A nanobody against an NlpC/P60 family protein

The target is an NlpC/P60 family protein from Eubacteriales, possibly a single domain of a longer chain. Its site combines a helix, several strands and their neighbouring loops, and presents both hydrophobic and charged side chains.

Target sequence: MGNPYRYGGTSLTNGTDCSGFTMSIFKKFGISLPRTSSEQSRTGKKISVSDARAGDLIFYGSGGHVSHVALCIGGGRVVHASNRKDGIKTSNIYYRTPICARRVID

Starting nanobody (VHH) sequence: QVQLVESGGGLVQAGGSLRLSCAASGFTLDIYIVYWYRQAPGKEREWVAAIISIFDIIEYADSVKGRFTISRDNAKNTVYLQMNSLKPEDTAVYYCYVLGRHSYWGQGTQVTVSA

Residues are numbered sequentially along each chain, without an antibody numbering scheme. All structures and binding outcomes here are computed, and none has been checked by experiment.

At the outset, the binder's CDR1 sets Tyr32 against target Phe29 and Tyr35 against target Ala54 and Ile73. In CDR2, Phe55 lies among target Phe21, Ile25 and Ile88, while Glu59 pairs with target Arg77. Leu99 of CDR3 covers target Ala54, Gly55 and Ile105, and framework Trp47 rests on target Gly74 and Gly75. Each mutant carries one or more replacements in the binder and is compared with the working design, the best found up to that point.

Were the binder to take on p.Ile31Thr, the predicted result would be no real change in binding. The CDR1 isoleucine only grazes target Phe29, and the smaller, polar threonine grazes Phe29 and Lys28. Binder Tyr32 loses its packing on Phe29 at no evident cost, and the starting design stays.

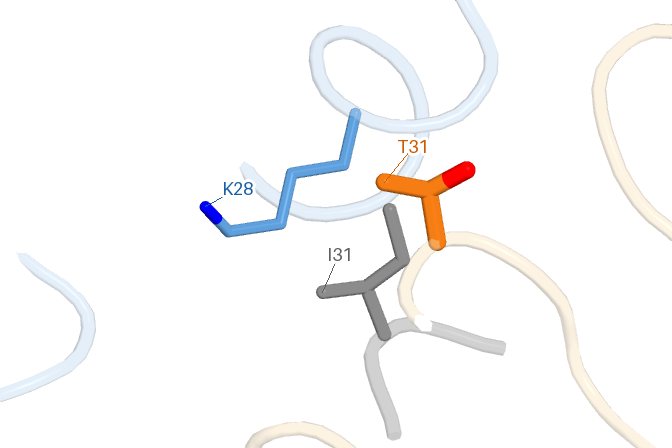
Replacement p.Ile31Thr beside target Lys28, with the old side chain gray, the new one orange and target residues blue, as in all the close-ups. Throughout, dashed lines are the polar contacts of just the one model drawn; the discussion ignores those that don't recur across predictions.

For this binder, p.Ile52Leu is predicted to be binding-neutral. Both isomers pack against target Val79, suggesting that this hydrophobic contact in CDR2 tolerates either branching pattern. Isoleucine is kept.

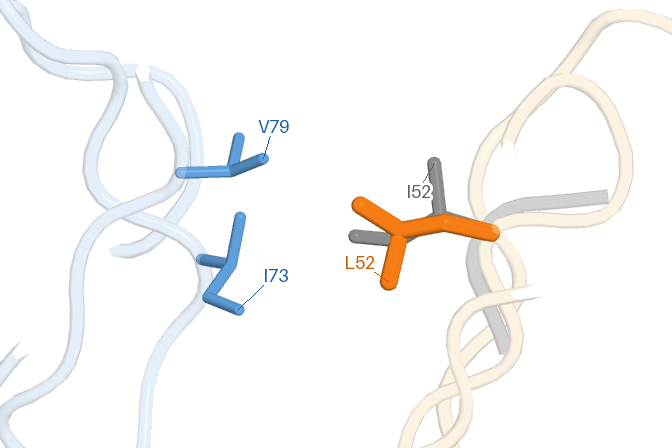
Replacement p.Ile52Leu with target Ile73 and Val79.

For the mutant combining p.Phe55Trp and p.Arg101Asp, we would expect weaker binding than the working design's. Binder Phe55 had occupied its hydrophobic patch and made a backbone hydrogen bond to target Asn3, while Arg101 in CDR3 had skimmed target Phe29 and Gly30. The mutant cannot be placed reliably on the target, so the larger ring and the reversed charge both remain suspects. Neither is kept.

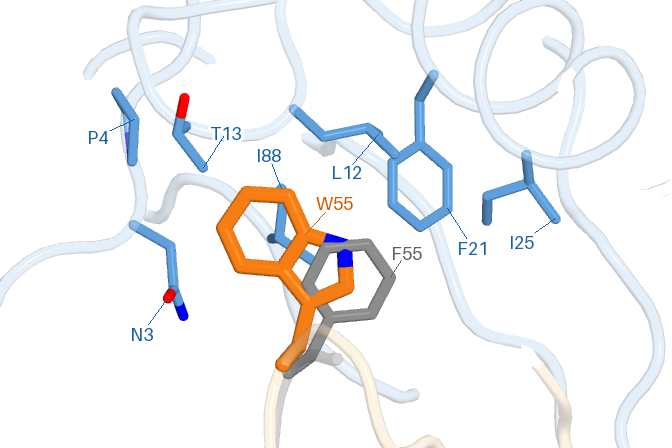
Replacement p.Phe55Trp with target residues including Asn3, Phe21, Ile25 and Ile88.

With p.Arg101Ile and p.Ser103Tyr, the predicted verdict on binding is steady. The original CDR3 residues lie at the rim, Arg101 near target Phe29 and Gly30 and Ser103 near target Ile105. Neither new side chain finds a lasting contact, and binder Leu99 slips off target Ala54. The added hydrophobic surface apparently goes unused, and the pair is set aside.

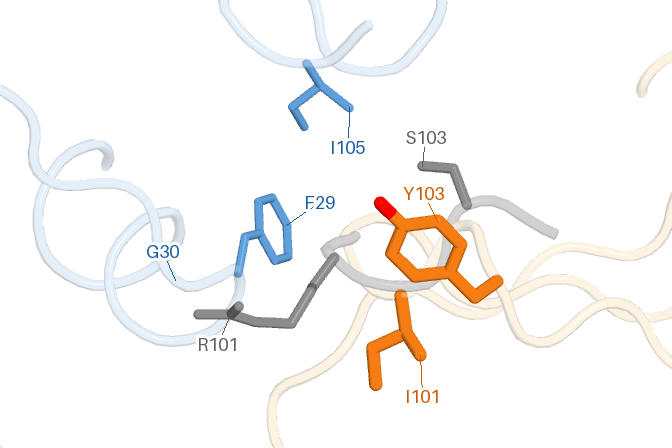
Replacements p.Arg101Ile and p.Ser103Tyr with target Phe29, Gly30 and Ile105.

Were the binder to adopt p.Glu59Phe, modelled binding would stay about the same. Glutamate forms a salt bridge with target Arg77 and a hydrogen bond to target Thr90, whereas phenylalanine packs on target Ile73, Val79 and Thr90. The binder also loses Tyr32's packing on Phe29, Ile52's on Val79 and Tyr35's hydrogen bond to the Ile73 backbone. New nonpolar contact seems to offset these losses, and glutamate remains.

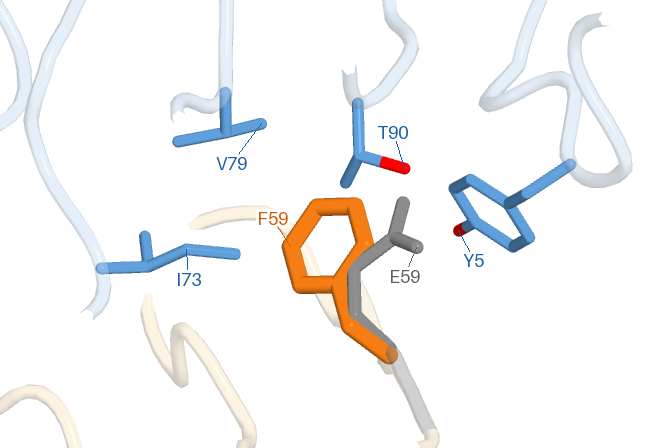
Replacement p.Glu59Phe with target Tyr5, Ile73, Val79 and Thr90, the old binder laid onto the new pose.

For this binder, p.Ile31Asp together with p.Gly100Ser is predicted to help binding. In place of isoleucine's glancing contact with target Phe29, aspartate packs against target Lys28 and forms a salt bridge with it. Serine, like the glycine before it in CDR3, merely brushes target Phe29 and Ile105. The charge pair is the likelier cause, especially as uncharged threonine brought no gain, but the replacements are not tested apart. Both enter the working design.

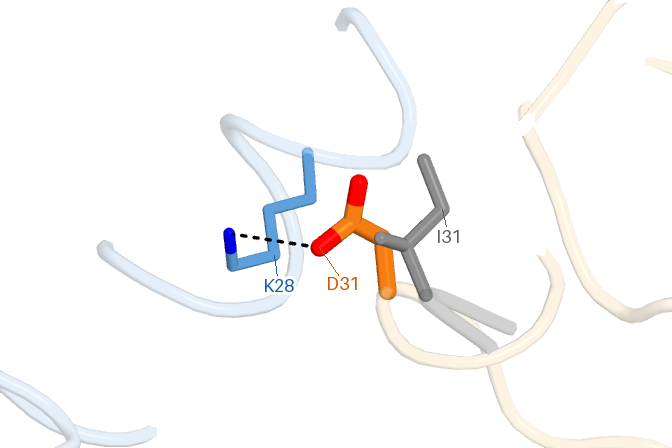
Replacement p.Ile31Asp with target Lys28.

For the mutant with p.Ile33Leu and p.Tyr35Arg, we would expect far weaker binding than the working design's. Binder Ile33 had lightly touched target Leu71 and Ile73, and Tyr35 had packed on target Ala54 and Ile73 and bonded to the latter's backbone. No dependable pose emerges. A long cationic side chain may suit this nonpolar patch poorly, though leucine could share the blame, and both are dropped.

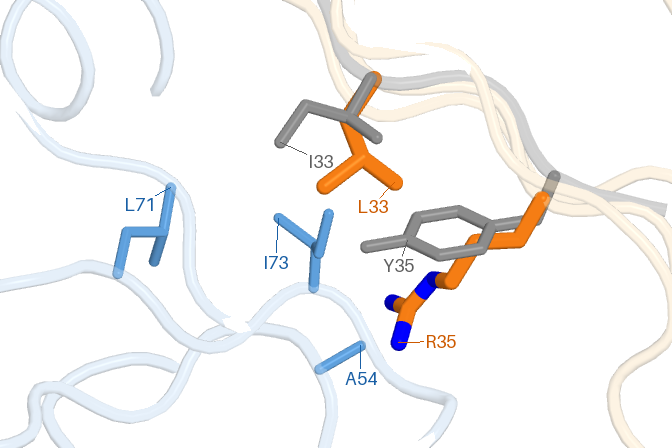
Replacements p.Tyr35Arg and p.Ile33Leu with target Ala54, Leu71 and Ile73, the mutant laid onto the earlier design's pose.

With p.Ile54Glu, the computed verdict is improved binding. In the working design this CDR2 isoleucine packs on target Leu12. Glutamate instead forms a salt bridge with target Lys28, and binder Ile57 gains packing on target Thr90. Since the replacement comes alone, the gain belongs to it, and the contacts suggest that pairing with the lysine is worth more than the hydrophobic contact surrendered. Glu54 is carried forward.

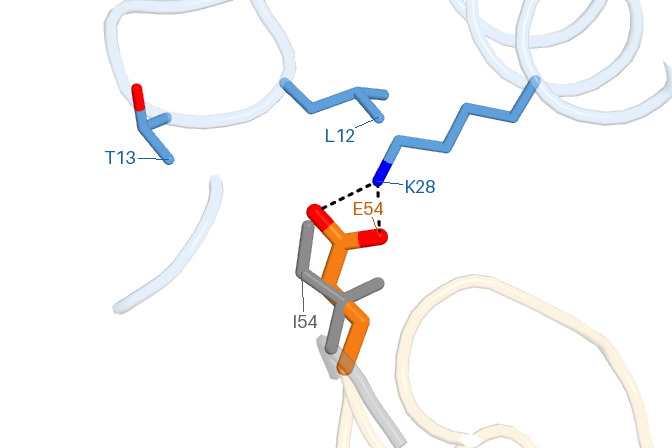
Replacement p.Ile54Glu with target Leu12, Thr13 and Lys28.

Were the binder to take on p.Phe55Trp and p.Ser100Ile, the predicted result would be a large loss of binding. Tryptophan meets the same target residues as phenylalanine, namely Asn3, Leu12, Phe21, Ile25 and Ile88. Isoleucine, like serine, only skims target Phe29 and Ile105. The contacts do not explain the loss, although both side chains are bulkier and may fit less comfortably. The pair is discarded.

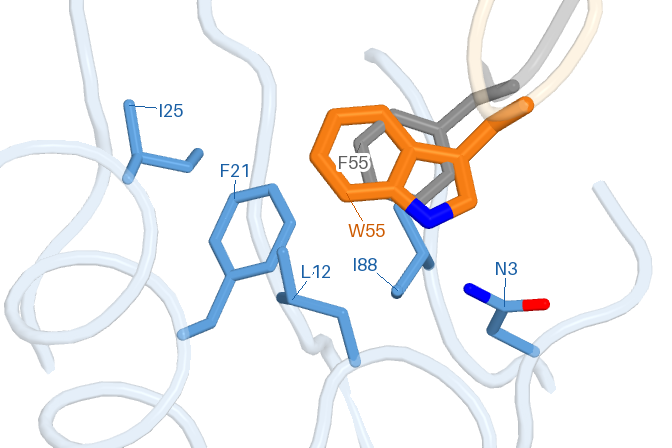
Replacement p.Phe55Trp with target Asn3, Leu12, Phe21, Ile25 and Ile88.

For this binder, p.Tyr32Ala is predicted to hinder binding. Tyrosine packs on target Phe29 and hydrogen-bonds to the backbone of target Lys28, while alanine scarcely reaches Phe29. The binder also loses the packing of Ile57 on target Thr90, Leu99 on Phe29 and Arg101 on target Ile31. Fresh packing by binder Asp31 and Glu54 on Lys28, and by Glu59 on target Ile73, evidently falls short of compensating. Tyrosine stays.

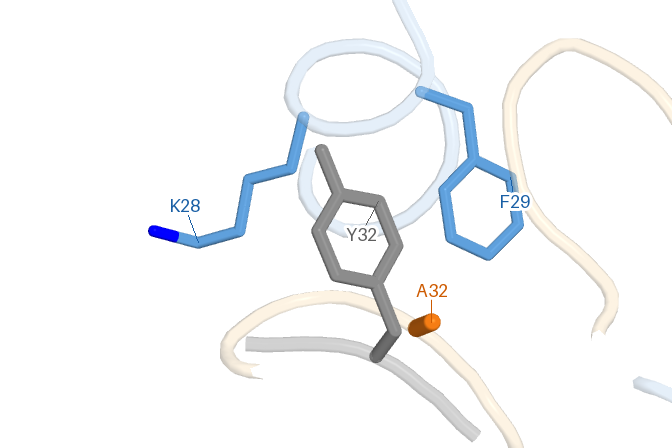
Replacement p.Tyr32Ala with target Lys28 and Phe29.

For the p.Tyr32Val mutant, we would expect weaker binding than the working design's. Valine holds no persistent target contact, and binder Phe55 parts from target Leu12. Taken with alanine, this suggests that a short nonpolar side chain cannot supply tyrosine's reach, aromatic face or hydrogen bonding. Tyr32 is again retained.

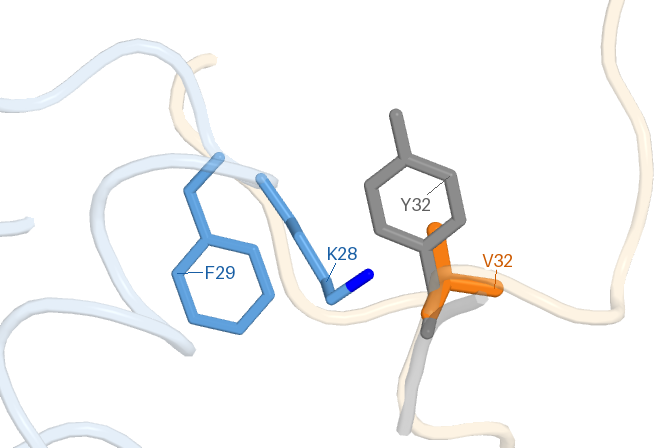
Replacement p.Tyr32Val with target Lys28 and Phe29.

With p.Ile57His and p.Ser103Gly, the predicted verdict is much worsened binding. Histidine still packs on target Thr90 as isoleucine did, and glycine gives up only serine's faint contact with target Asp106. Such small differences leave the drop unexplained. A more polar residue in CDR2 or a more flexible CDR3 might be responsible, and neither is adopted.

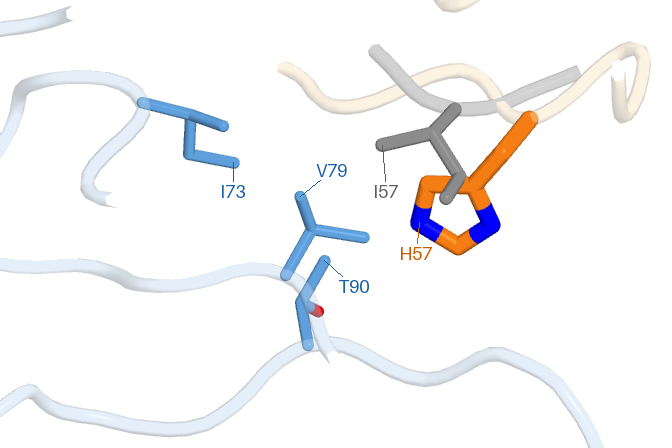
Replacement p.Ile57His with target Ile73, Val79 and Thr90.

Were the binder to acquire p.Leu99Pro, the computed result would be a loss of binding. Leucine spans target Phe29, Ala54, Gly55 and Ile105, but proline keeps only Phe29 and Ile105. Binder Tyr35 loses its hydrogen bond to the backbone of target Ile73, although Glu59 gains packing on that residue. The compact ring probably covers the patch less well and may constrain CDR3, so leucine remains.

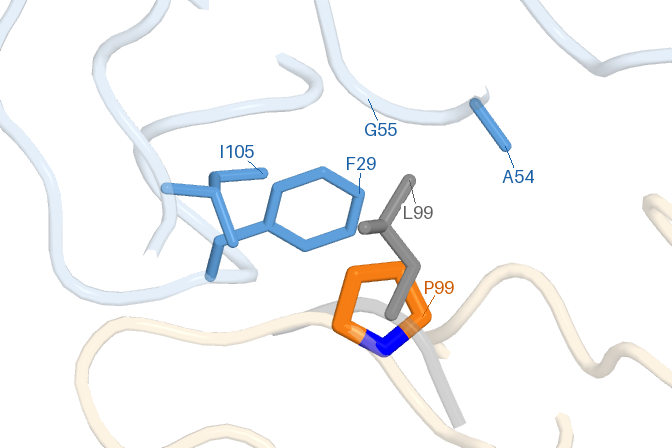
Replacement p.Leu99Pro with target Phe29, Ala54, Gly55 and Ile105.

For this binder, p.Ile33Val with p.Leu99Asn is predicted to hinder binding severely. Binder Ile33 had been marginal, beside target Leu71 and Ile73, whereas Leu99 had covered a broad nonpolar surface. The mutant yields no trustworthy pose. Setting a polar amide on that surface is a plausible cause, though valine's share is unknown. Both are left behind.

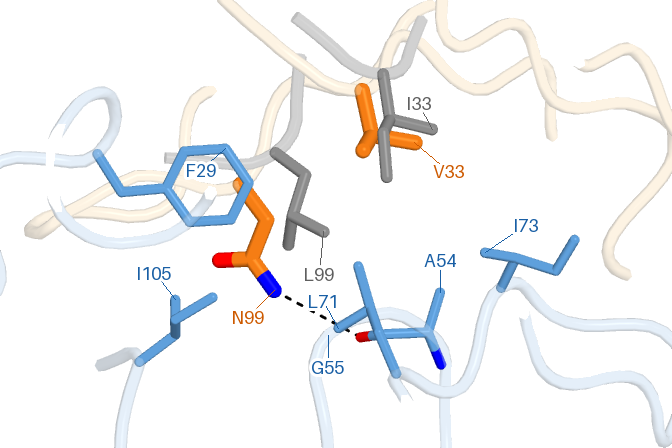
Replacements p.Leu99Asn and p.Ile33Val with target Phe29, Ala54, Gly55, Leu71, Ile73 and Ile105.

For the mutant carrying p.Phe55Trp and p.Ile57Asn, we would expect binding far below the working design's. Its placement is uncertain, so neither Phe55's hydrophobic contacts nor Ile57's packing on target Thr90 can be assumed to survive. Every mutant with Trp55 has fared worse, as have both with a polar residue at binder position 57, but always in company with another replacement. The working design is unchanged.

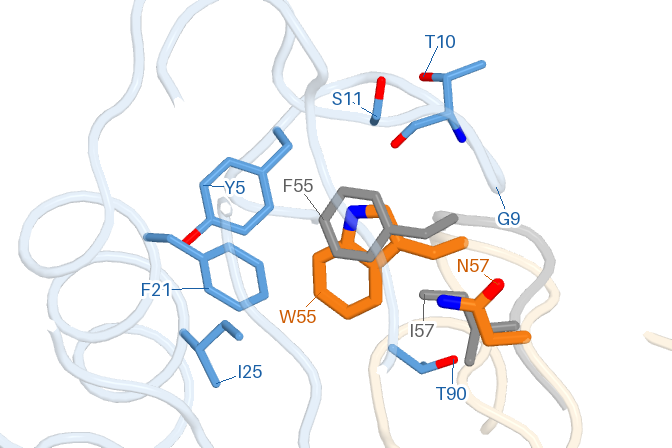
Replacements p.Phe55Trp and p.Ile57Asn with target residues including Tyr5, Phe21, Ile25 and Thr90.

With p.Asp30Ser and p.Tyr35Ser, the predicted verdict is improved binding. Binder position 30 has no stable target contact before or after. Ser35 gives up tyrosine's packing and hydrogen bond and only brushes target Ile73, while binder Phe55 leaves target Leu12. The framework, however, now engages target Arg77: Trp47 packs on it, Tyr60 makes a backbone hydrogen bond to it, and Asp62 forms a salt bridge. Removing the bulky ring may let the binder settle toward this arginine, though Ser30 could also contribute. Both serines join the working design.

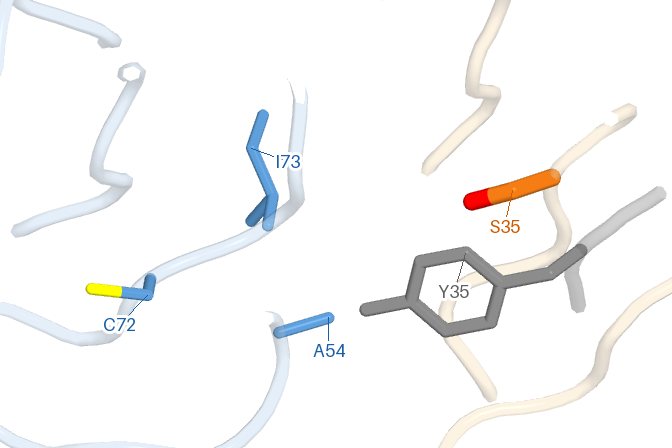
Replacement p.Tyr35Ser with target Ala54, Cys72 and Ile73.

Were the binder to take on p.Ser100Tyr, the predicted result would be a loss of binding. Tyrosine adds only a fleeting contact with target Lys28 to serine's light ones with Phe29 and Ile105, and binder Arg101 stops packing on target Ile31. As may be true of isoleucine here, the extra bulk seems to burden CDR3 without finding a surface to cover. Serine stays.

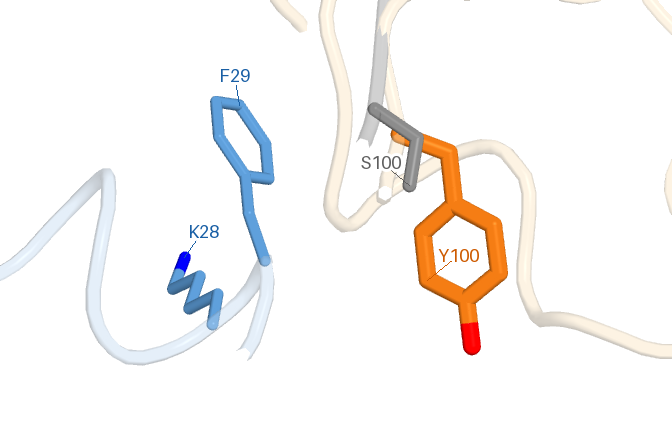
Replacement p.Ser100Tyr with target Lys28 and Phe29.

For this binder, p.Ser35Gln with p.Phe55Lys is predicted to hinder binding. Glutamine reaches farther than serine and hydrogen-bonds to the backbone of target Gly74. Lysine, though, keeps none of phenylalanine's packing on target Tyr5, Phe21 and Ile88. The binder also loses Glu54's salt bridge with target Lys28, Ile57's packing on target Thr90 and Tyr60's bond to target Arg77. Exchanging an aromatic anchor for a charge is the likelier cause, but glutamine is not cleared, and neither is kept.

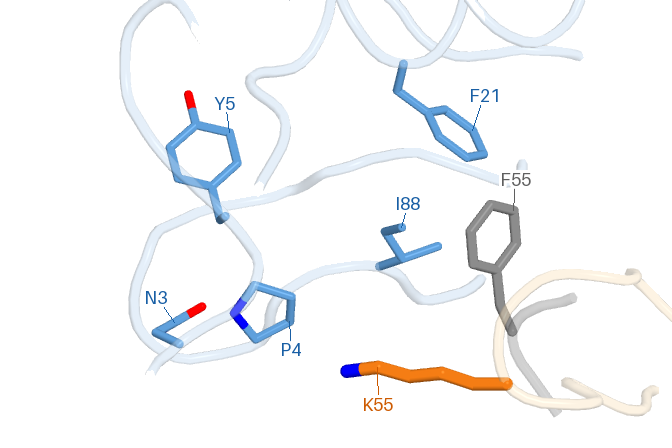
Replacement p.Phe55Lys with target Asn3, Pro4, Tyr5, Phe21 and Ile88.

The best design overall carries p.Asp30Ser, p.Ile31Asp, p.Tyr35Ser, p.Ile54Glu and p.Gly100Ser. It is predicted to bind far better than the starting nanobody, and its interface is modelled with confidence.

Final sequence: QVQLVESGGGLVQAGGSLRLSCAASGFTLSDYIVSWYRQAPGKEREWVAAIISEFDIIEYADSVKGRFTISRDNAKNTVYLQMNSLKPEDTAVYYCYVLSRHSYWGQGTQVTVSA

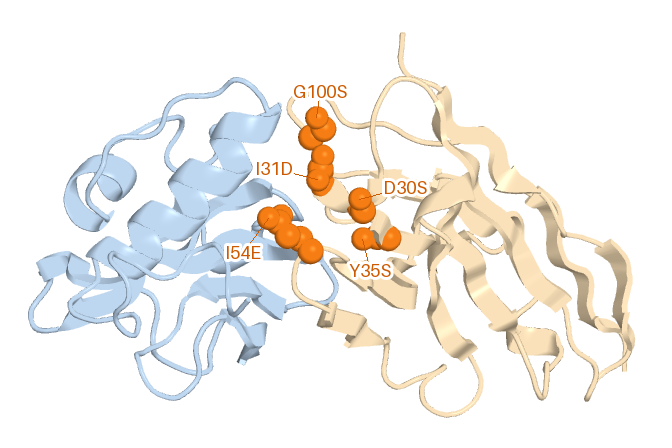
The whole final complex, with the target pale blue, the binder pale orange and side chains that differ from the start as orange spheres.

The predictions favor a binder that covers this target's hydrophobic patches and offers acidic partners to its Lys28 and Arg77. Binder Glu54 serves the lysine and has the clearest individual support. Asp31 arrived with a predicted gain, but its salt bridge is not among the final contacts. Binder Glu59 and Asp62 serve the arginine, aided by Trp47 and the Tyr60 backbone, although Lys65 leaves a like charge nearby and phenylalanine at 59 did about as well when tried.

For packing, the predictions favor binder Tyr32 against target Phe29, Leu99 across target Phe29, Ala54, Gly55 and Ile105, and Phe55 against target Tyr5, Phe21 and Ile88. They accept isoleucine or leucine at binder position 52, over target Val79, and lean toward isoleucine at 57, over target Thr90. Small residues appear to suit binder positions 35 and 100, while Arg101 ends up bonding to the backbone of target Phe29 and Gly30.

Single replacements argue against short aliphatic side chains at binder position 32, proline at 99 and tyrosine at 100. With less certainty, because the evidence comes from pairs, the predictions also disfavor tryptophan or lysine at 55, polar residues at 57 and 99, and arginine at 35.